Q: The target is a glutaredoxin domain-containing protein from Amphibacillus.

Target sequence: MSDEVITVYTSDDCIESQQMIRYLDELGIVYIEKSVSEDRRNLKQLQAKNIYSTPALIYGDKIVLGFLKDKIDRLIKKA

Starting nanobody sequence: QVQLQESGGGLVQAGGSLTLSCAVSGLSFSSYNFGWFRQAPGKEREFVAAIRRLLRTTYYTDSVKGRFTISRDNAKNTVFLQMNSLKPEDTAVYYCAASREFISKLYNLPQLYDYWGQGTQVTVSS

In silico complex, binder last:
Amino acid sequence: MSDEVITVYTSDDCIESQQMIRYLDELGIVYIEKSVSEDRRNLKQLQAKNIYSTPALIYGDKIVLGFLKDKIDRLIKKA
Amino acid sequence: QVQLQESGGGLVQAGGSLTLSCAVSGLSFSSYNFGWFRQAPGKEREFVAAIRRLLRTTYYTDSVKGRFTISRDNAKNTVFLQMNSLKPEDTAVYYCAASREFISKLYNLPQLYDYWGQGTQVTVSS
Repeated sequence: MSDEVITVYTSDDCIESQQMIRYLDELGIVYIEKSVSEDRRNLKQLQAKNIYSTPALIYGDKIVLGFLKDKIDRLIKKA
Repeated sequence: QVQLQESGGGLVQAGGSLTLSCAVSGLSFSSYNFGWFRQAPGKEREFVAAIRRLLRTTYYTDSVKGRFTISRDNAKNTVFLQMNSLKPEDTAVYYCAASREFISKLYNLPQLYDYWGQGTQVTVSS
């Protein structure tokens, strides 16, 4: 059982980050947005997971790198 | 030291307009999401409007939609609330609030905001 909330790491000048946020908003999904552009701690959190690109959607052990609708849809359907 | 300072409140007749300002210092303004809340005497603080850091998306409580507009000016480190067509039920102390993280659909919860201003009184007479 997961008590996790979807977390999305974003960059300010990243079109895919903006696309992912718009898509999640359209779906009405609850998530936390963490900017790596404005907070070095968010960047360090991501690098500690060996992730070096944004957007990165994290939900428990599940990770979606980049704006990949099909992967997001499958993840949300199981949640 | 983080400081949010509201100004622009006052007494106005019903149907009138006011613009509230929130001057923000001691934080990286562009890194934060902002909201306006209000509290009438004897009532709990309620959500009015929020503006997101990313995309600058805006959100409003139903009772103010079409009448109030939230905006931000990153160059001036200032958040604004334009209030038009004011009604007596808009009378309250208005608070500016800031949050580093944005949590979708929960932007209306006061406990998720990290910093708060001292408030500015808005009084709308009939």

A: All structures and binding outcomes here are computational predictions, and none has been measured.

Q: What does p.Leu55Ile + p.Tyr59Arg + p.Ser104Asn do to the nanobody?

A: In CDR2, Leu55 rests against target Gln18 and Arg22, and Tyr59 grazes Asp25. In CDR3, Ser104 hydrogen-bonds to the target backbone at Ile29 and Tyr31. The design is predicted to bind far more weakly, with no reliable pose. Asparagine may be too large for serine's place, though any of the three substitutions could be responsible.

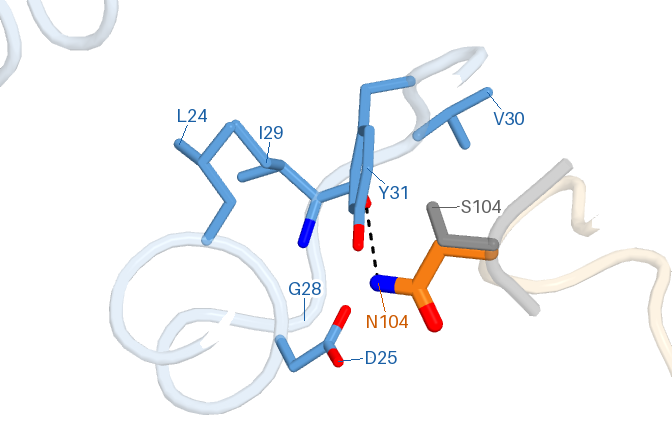
Close-up of p.Ser104Asn near target Ile29 and Tyr31, with the old side chain gray, the new one orange and target residues blue. Dashes in these pictures mark polar contacts in a single prediction; a bond that most other predictions lack is treated as absent in the text.

Q: What about p.Glu101Met + p.Phe102Asn + p.Ile103Lys?

A: This CDR3 stretch follows a target strand: Glu101 forms a salt bridge with Lys34, Phe102 pairs backbones with Glu33, and Glu101 and Ile103 touch Ile32. A large loss is predicted. No dependable pose emerges, but removing an acid and adding lysine near target Lys34 may disrupt the pairing.

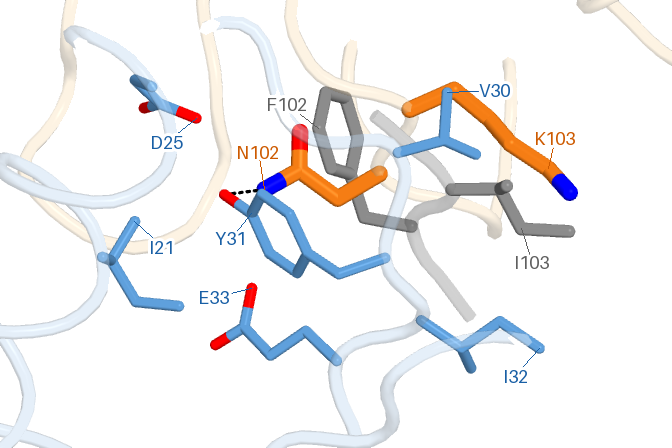
The substitutions p.Phe102Asn + p.Ile103Lys beside target Val30 through Glu33.

Q: And p.Ser31Arg + p.Arg52Asn?

A: Ser31 in CDR1 hydrogen-bonds to target Glu38. Arg52 in CDR2 bridges target Asp25 and Glu33 and hydrogen-bonds to Tyr31. This is expected to be a much weaker binder, and its placement is uncertain. Short, neutral asparagine probably cannot replace an arginine spanning two acids.

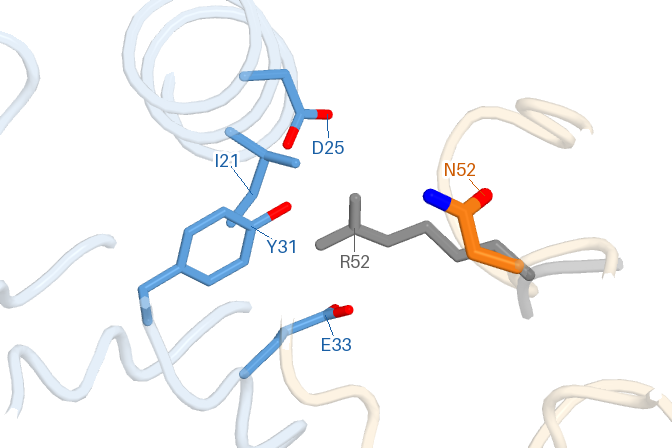
The p.Arg52Asn site with target Asp25, Tyr31 and Glu33.

Q: How does p.Arg53Tyr + p.Leu54Gly fare?

A: In CDR2, Arg53 forms salt bridges with target Asp12 and Glu33, while Leu54 lies against Ile21 and Glu33. The pair is predicted to weaken binding. The new contacts are unclear, but losing both a positive charge and a nonpolar side chain is a plausible cause.

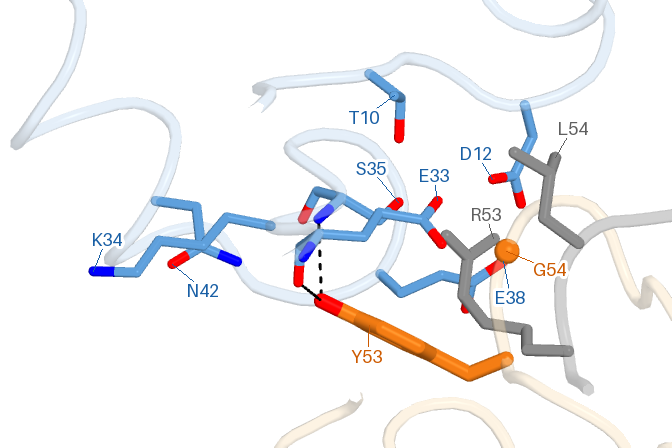
A view of p.Arg53Tyr + p.Leu54Gly near target Asp12, Glu33 and Ser35.

Q: What happens with p.Ser30Thr + p.Leu55Gln + p.Lys105Arg?

A: Ser30 in CDR1 brushes target Glu38, Leu55 meets target Gln18 and Arg22, and Lys105 in CDR3 covers target Gly28 and Val30. The predicted loss is large. The model settles on no pose, so the cause is unclear, particularly as two substitutions are conservative.

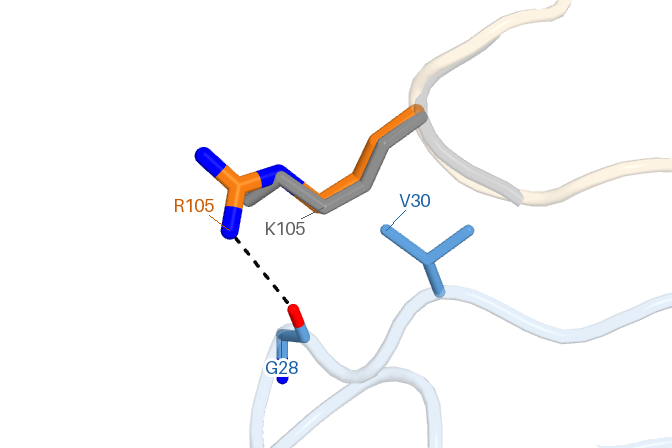
The p.Lys105Arg site beside target Gly28 and Val30.

Q: And p.Arg53Tyr + p.Ser104Tyr?

A: Arg53 pairs with target Asp12 and Glu33, and Ser104 holds the target backbone at Ile29 and Tyr31. Binding is predicted to weaken sharply, without a trustworthy pose. Both larger replacements for Ser104 accompany losses, suggesting limited room, although neither comes alone.

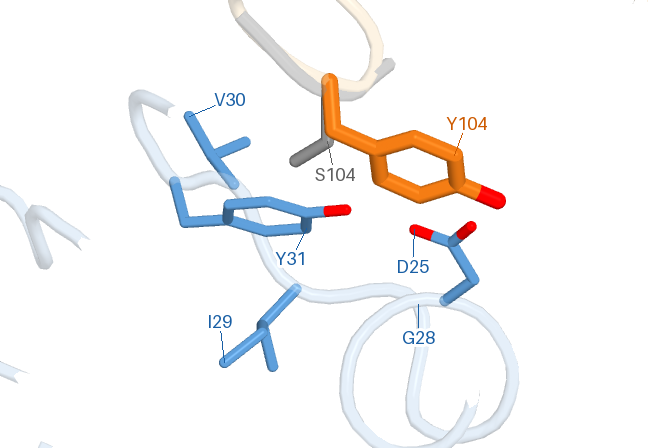
The p.Ser104Tyr site with target Asp25, Ile29 and Tyr31.

Q: What comes of p.Ser31Ile + p.Lys105Val?

A: Ser31 hydrogen-bonds to target Glu38, and Lys105 lies over target Gly28 and Val30. This design is predicted to bind more tightly and becomes the baseline. Ile31 touches Glu38 without the hydrogen bond, and Val105 meets Val30, as binder Leu106 now does. Binder Arg100 and Glu101 gain contacts with target Arg41, while Leu55 leaves target Arg22. Nonpolar packing around Val30 may help, but the two effects cannot be separated.

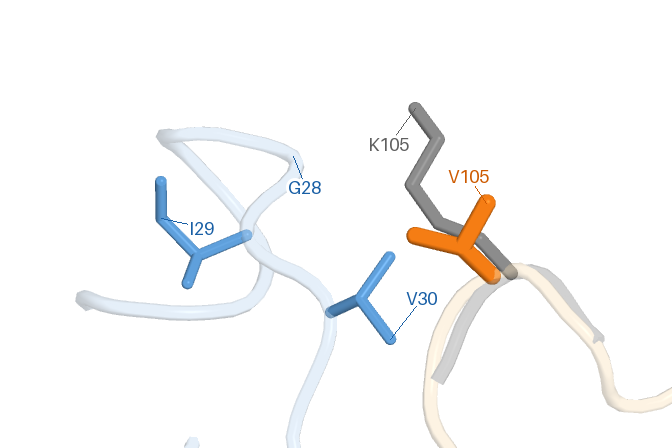
A view of p.Lys105Val with target Gly28, Ile29 and Val30.

Q: From there, what does p.Arg53Ser + p.Arg100Leu do?

A: Arg53 now engages target Asp12 and Ser35. Arg100 in CDR3 pairs with target Asp39, despite lying against the like-charged Arg41. A much weaker binder is expected. Its pose is unresolved, but the acidic target loops probably favor the positive charges removed here.

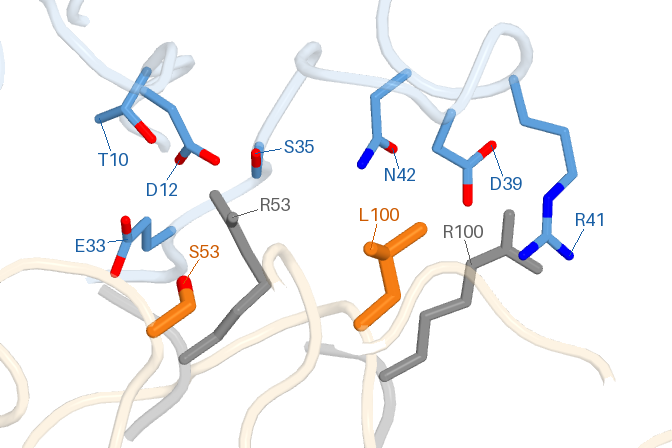
The substitutions p.Arg53Ser + p.Arg100Leu near target Asp12, Asp39 and Arg41.

Q: How about p.Glu101Trp + p.Ile103Val?

A: Glu101 touches target Lys34 and forms a salt bridge with Arg41, while Ile103 leans on target Ile32. The result is a large predicted loss, with no credible placement. Bulky, neutral tryptophan may suit those basic neighbors poorly.

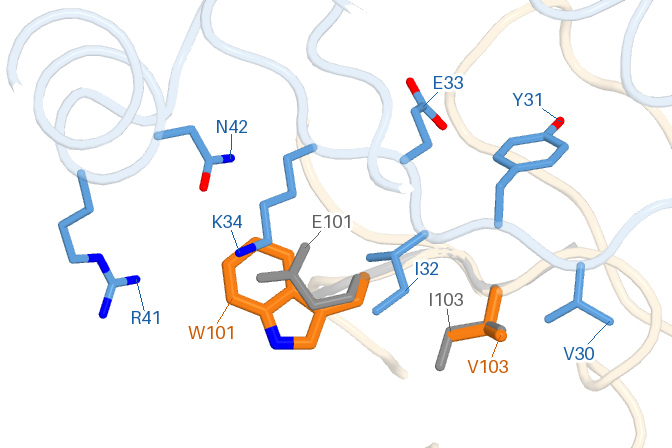
A view of p.Glu101Trp + p.Ile103Val with target Ile32, Lys34 and Arg41.

Q: And p.Leu54Lys + p.Leu106Met?

A: Leu54 contacts target Ile21 and Glu33, and Leu106 in CDR3 contacts target Val30. The pair is predicted to weaken binding greatly. No pose is reliable, but a charge beside nonpolar Ile21 could be costly, as could reshaping the Val30 contact.

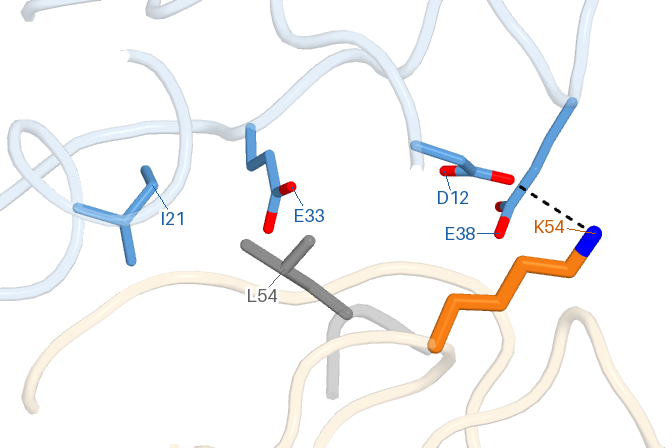
The p.Leu54Lys site near target Ile21 and Glu33.

Q: What about p.Ile31Asn + p.Phe102Tyr + p.Val105Tyr?

A: Ile31 and Val105 touch target Glu38 and Val30 respectively, and Phe102 pairs backbones with target Glu33. Far weaker binding is predicted, with no clear pose. Tyrosine may crowd either CDR3 position, though no contacts confirm this.

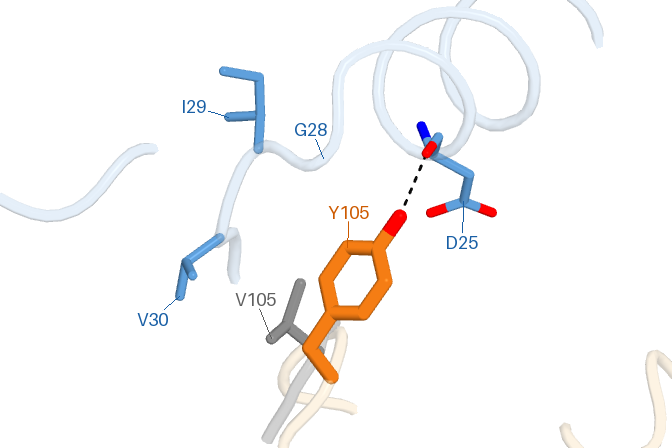
The p.Val105Tyr site with target Gly28, Ile29 and Val30.

Q: How does p.Ile31Ser + p.Ile103Val + p.Val105Leu compare?

A: The old residues meet target Glu38, Ile32 and Val30, in that order. Predicted binding is essentially unchanged, so the baseline stays. Ser31 regains its hydrogen bond, Val103 still touches Ile32, and Leu105 reaches target Ile29 and Val30, while binder Glu101 loses its salt bridge to target Arg41. Valine seems tolerable at 103, which points toward tryptophan in the earlier p.Glu101Trp + p.Ile103Val loss.

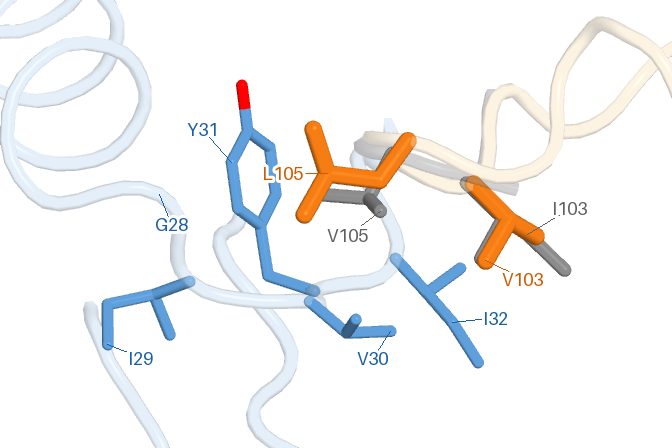
The substitutions p.Ile103Val + p.Val105Leu along target Gly28 through Ile32.

Q: What does p.Leu54His + p.Ile103Val + p.Gln111Glu give?

A: Leu54 sits against target Ile21 and Glu33, Ile103 against target Ile32, and Gln111 in CDR3 has no stable partner. This is a predicted gain, and all three carry forward. His54 keeps leucine's contacts and takes over target Gln18 from binder Leu55. Val103 only skims the strand, and Glu111 makes no lasting contact. Histidine's polar ring may suit this partly polar patch, though its contribution is not isolated.

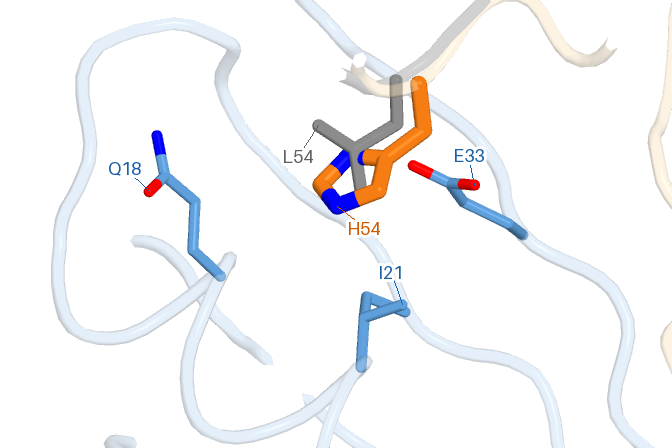
The p.Leu54His site among target Gln18, Ile21 and Glu33.

Q: And p.Arg56Asp + p.Asn108Tyr?

A: Neither Arg56 in CDR2 nor Asn108 in CDR3 touches the target consistently. The pair is predicted to strengthen binding and joins the baseline. The new residues also lack steady contacts, although binder Leu55 regains target Gln18 and Val105 reaches target Gly28. The effect may be indirect, through loop shape.

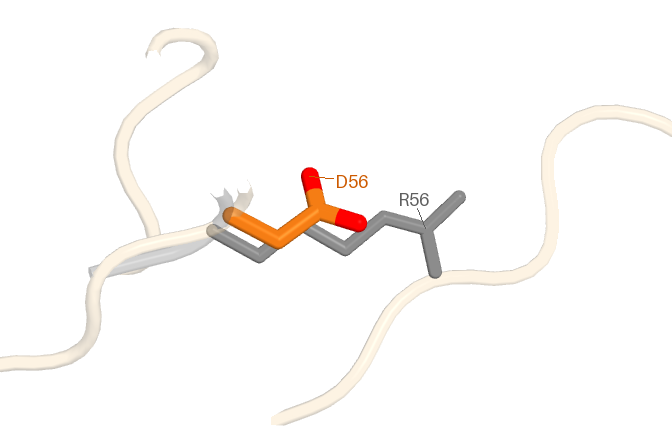
The p.Arg56Asp site, with no target residue near enough to draw.

Q: What happens with p.Val105Ser + p.Leu106Gln?

A: Both old residues lie against target Val30, and Val105 also meets Gly28. The design is expected to be a far weaker binder. It has no convincing pose, plausibly because two polar side chains dismantle the hydrophobic contact around Val30.

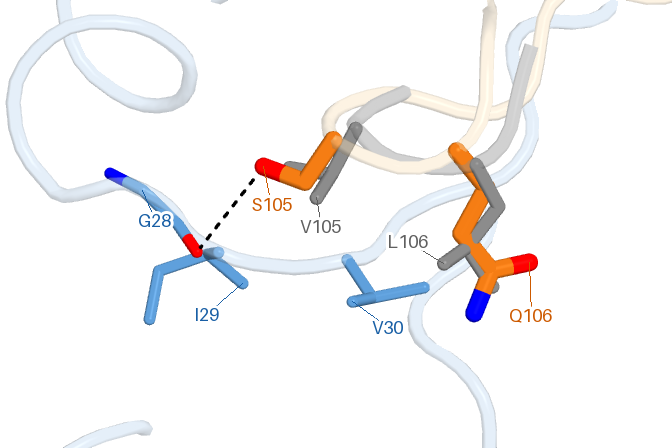
A view of p.Val105Ser + p.Leu106Gln beside target Gly28, Ile29 and Val30.

Q: What about p.Ile31Ser + p.Val105Leu on this baseline?

A: Ile31 now touches target Glu38 and Asp39, and Val105 touches target Gly28 and Val30. A large loss is predicted. Ser31 hydrogen-bonds to Glu38 and Leu105 keeps valine's partners, but binder Ser30 and Arg53 lose hydrogen bonds to target Glu38 and Ser37, and His54 trades target Gln18 for Asp12. Both substitutions appear in the earlier neutral design, so their effect seems to depend on the surrounding sequence. The contacts do not fully explain the size of the loss.

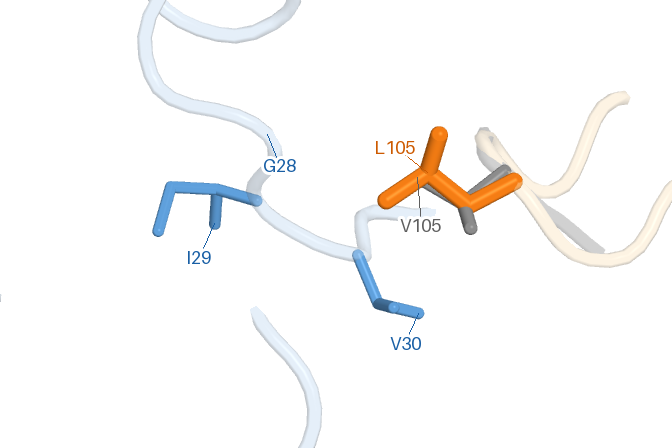
The p.Val105Leu site with target Gly28, Ile29 and Val30.

Q: And p.Arg52Ser + p.Glu101Tyr + p.Val105Leu?

A: Arg52 holds target Asp25, Tyr31 and Glu33, Glu101 lies along target Ile32 and Lys34, and Val105 covers target Gly28 and Val30. The design is predicted to bind much more weakly, with no dependable pose. Losing Arg52's salt bridges is one likely contributor.

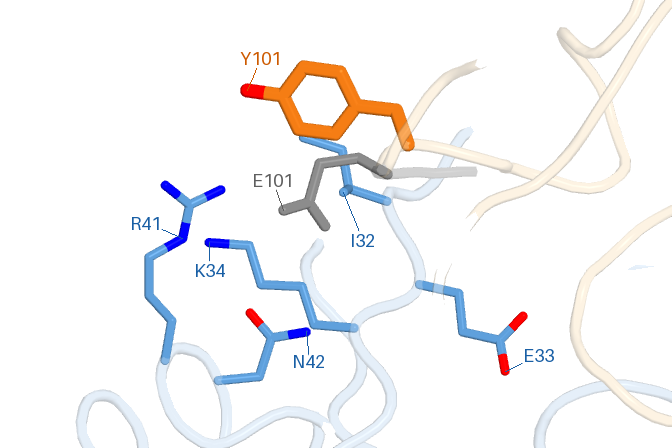
The p.Glu101Tyr substitution overlaid on the baseline pose, near target Ile32, Lys34 and Arg41.

Q: How does p.Arg100Gly + p.Phe102Leu + p.Val103Ala fare?

A: Arg100 pairs with target Asp39, Phe102 bonds to the backbone of target Glu33, and Val103 lightly brushes target Val30 through Ile32. The predicted loss is large and the placement uncertain. Glycine removes a salt bridge, and the smaller side chains may leave CDR3 less well supported.

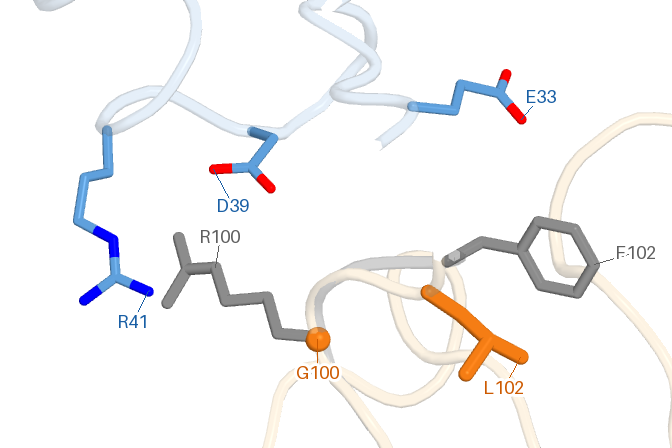
The substitutions p.Arg100Gly + p.Phe102Leu overlaid on the baseline pose, near target Glu33, Asp39 and Arg41.

Q: Which design is best overall?

A: It carries p.Ser31Ile + p.Leu54His + p.Arg56Asp + p.Ile103Val + p.Lys105Val + p.Asn108Tyr + p.Gln111Glu. It is predicted to bind far more tightly than the starting nanobody, with a confidently modelled interface.

Its sequence: QVQLQESGGGLVQAGGSLTLSCAVSGLSFSIYNFGWFRQAPGKEREFVAAIRRHLDTTYYTDSVKGRFTISRDNAKNTVFLQMNSLKPEDTAVYYCAASREFVSVLYYLPELYDYWGQGTQVTVSS

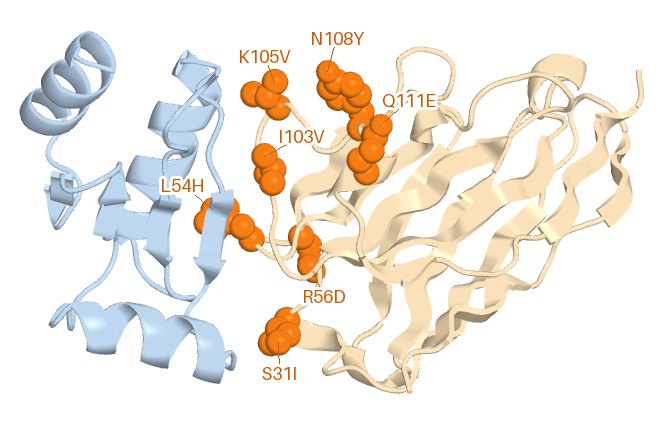
The whole final complex, with the target pale blue, the binder pale orange and side chains that differ from the start as orange spheres.

Q: What does this target want from a binder?

A: The predictions favor arginines facing its acids: binder Arg52 at target Asp25 and Glu33, Arg53 at Asp12, and Arg100 at Asp39. They also favor a CDR3 that pairs with the target strand, through the backbones of Phe102 and a small Ser104, with Glu101 beside target Lys34.

Around that core, they favor nonpolar Val105 and Leu106 on target Val30, Ile31 against target Glu38 and Asp39, and His54 with Leu55 by the target helix at Gln18. Binder position 103 accepts isoleucine or valine, and residues outside the contact surface may matter too.

The predictions argue against removing the three arginines, enlarging Ser104, or placing aromatics at 101, lysine at 54, or polar residues at both 105 and 106. Because every design combines substitutions, each preference remains an inference.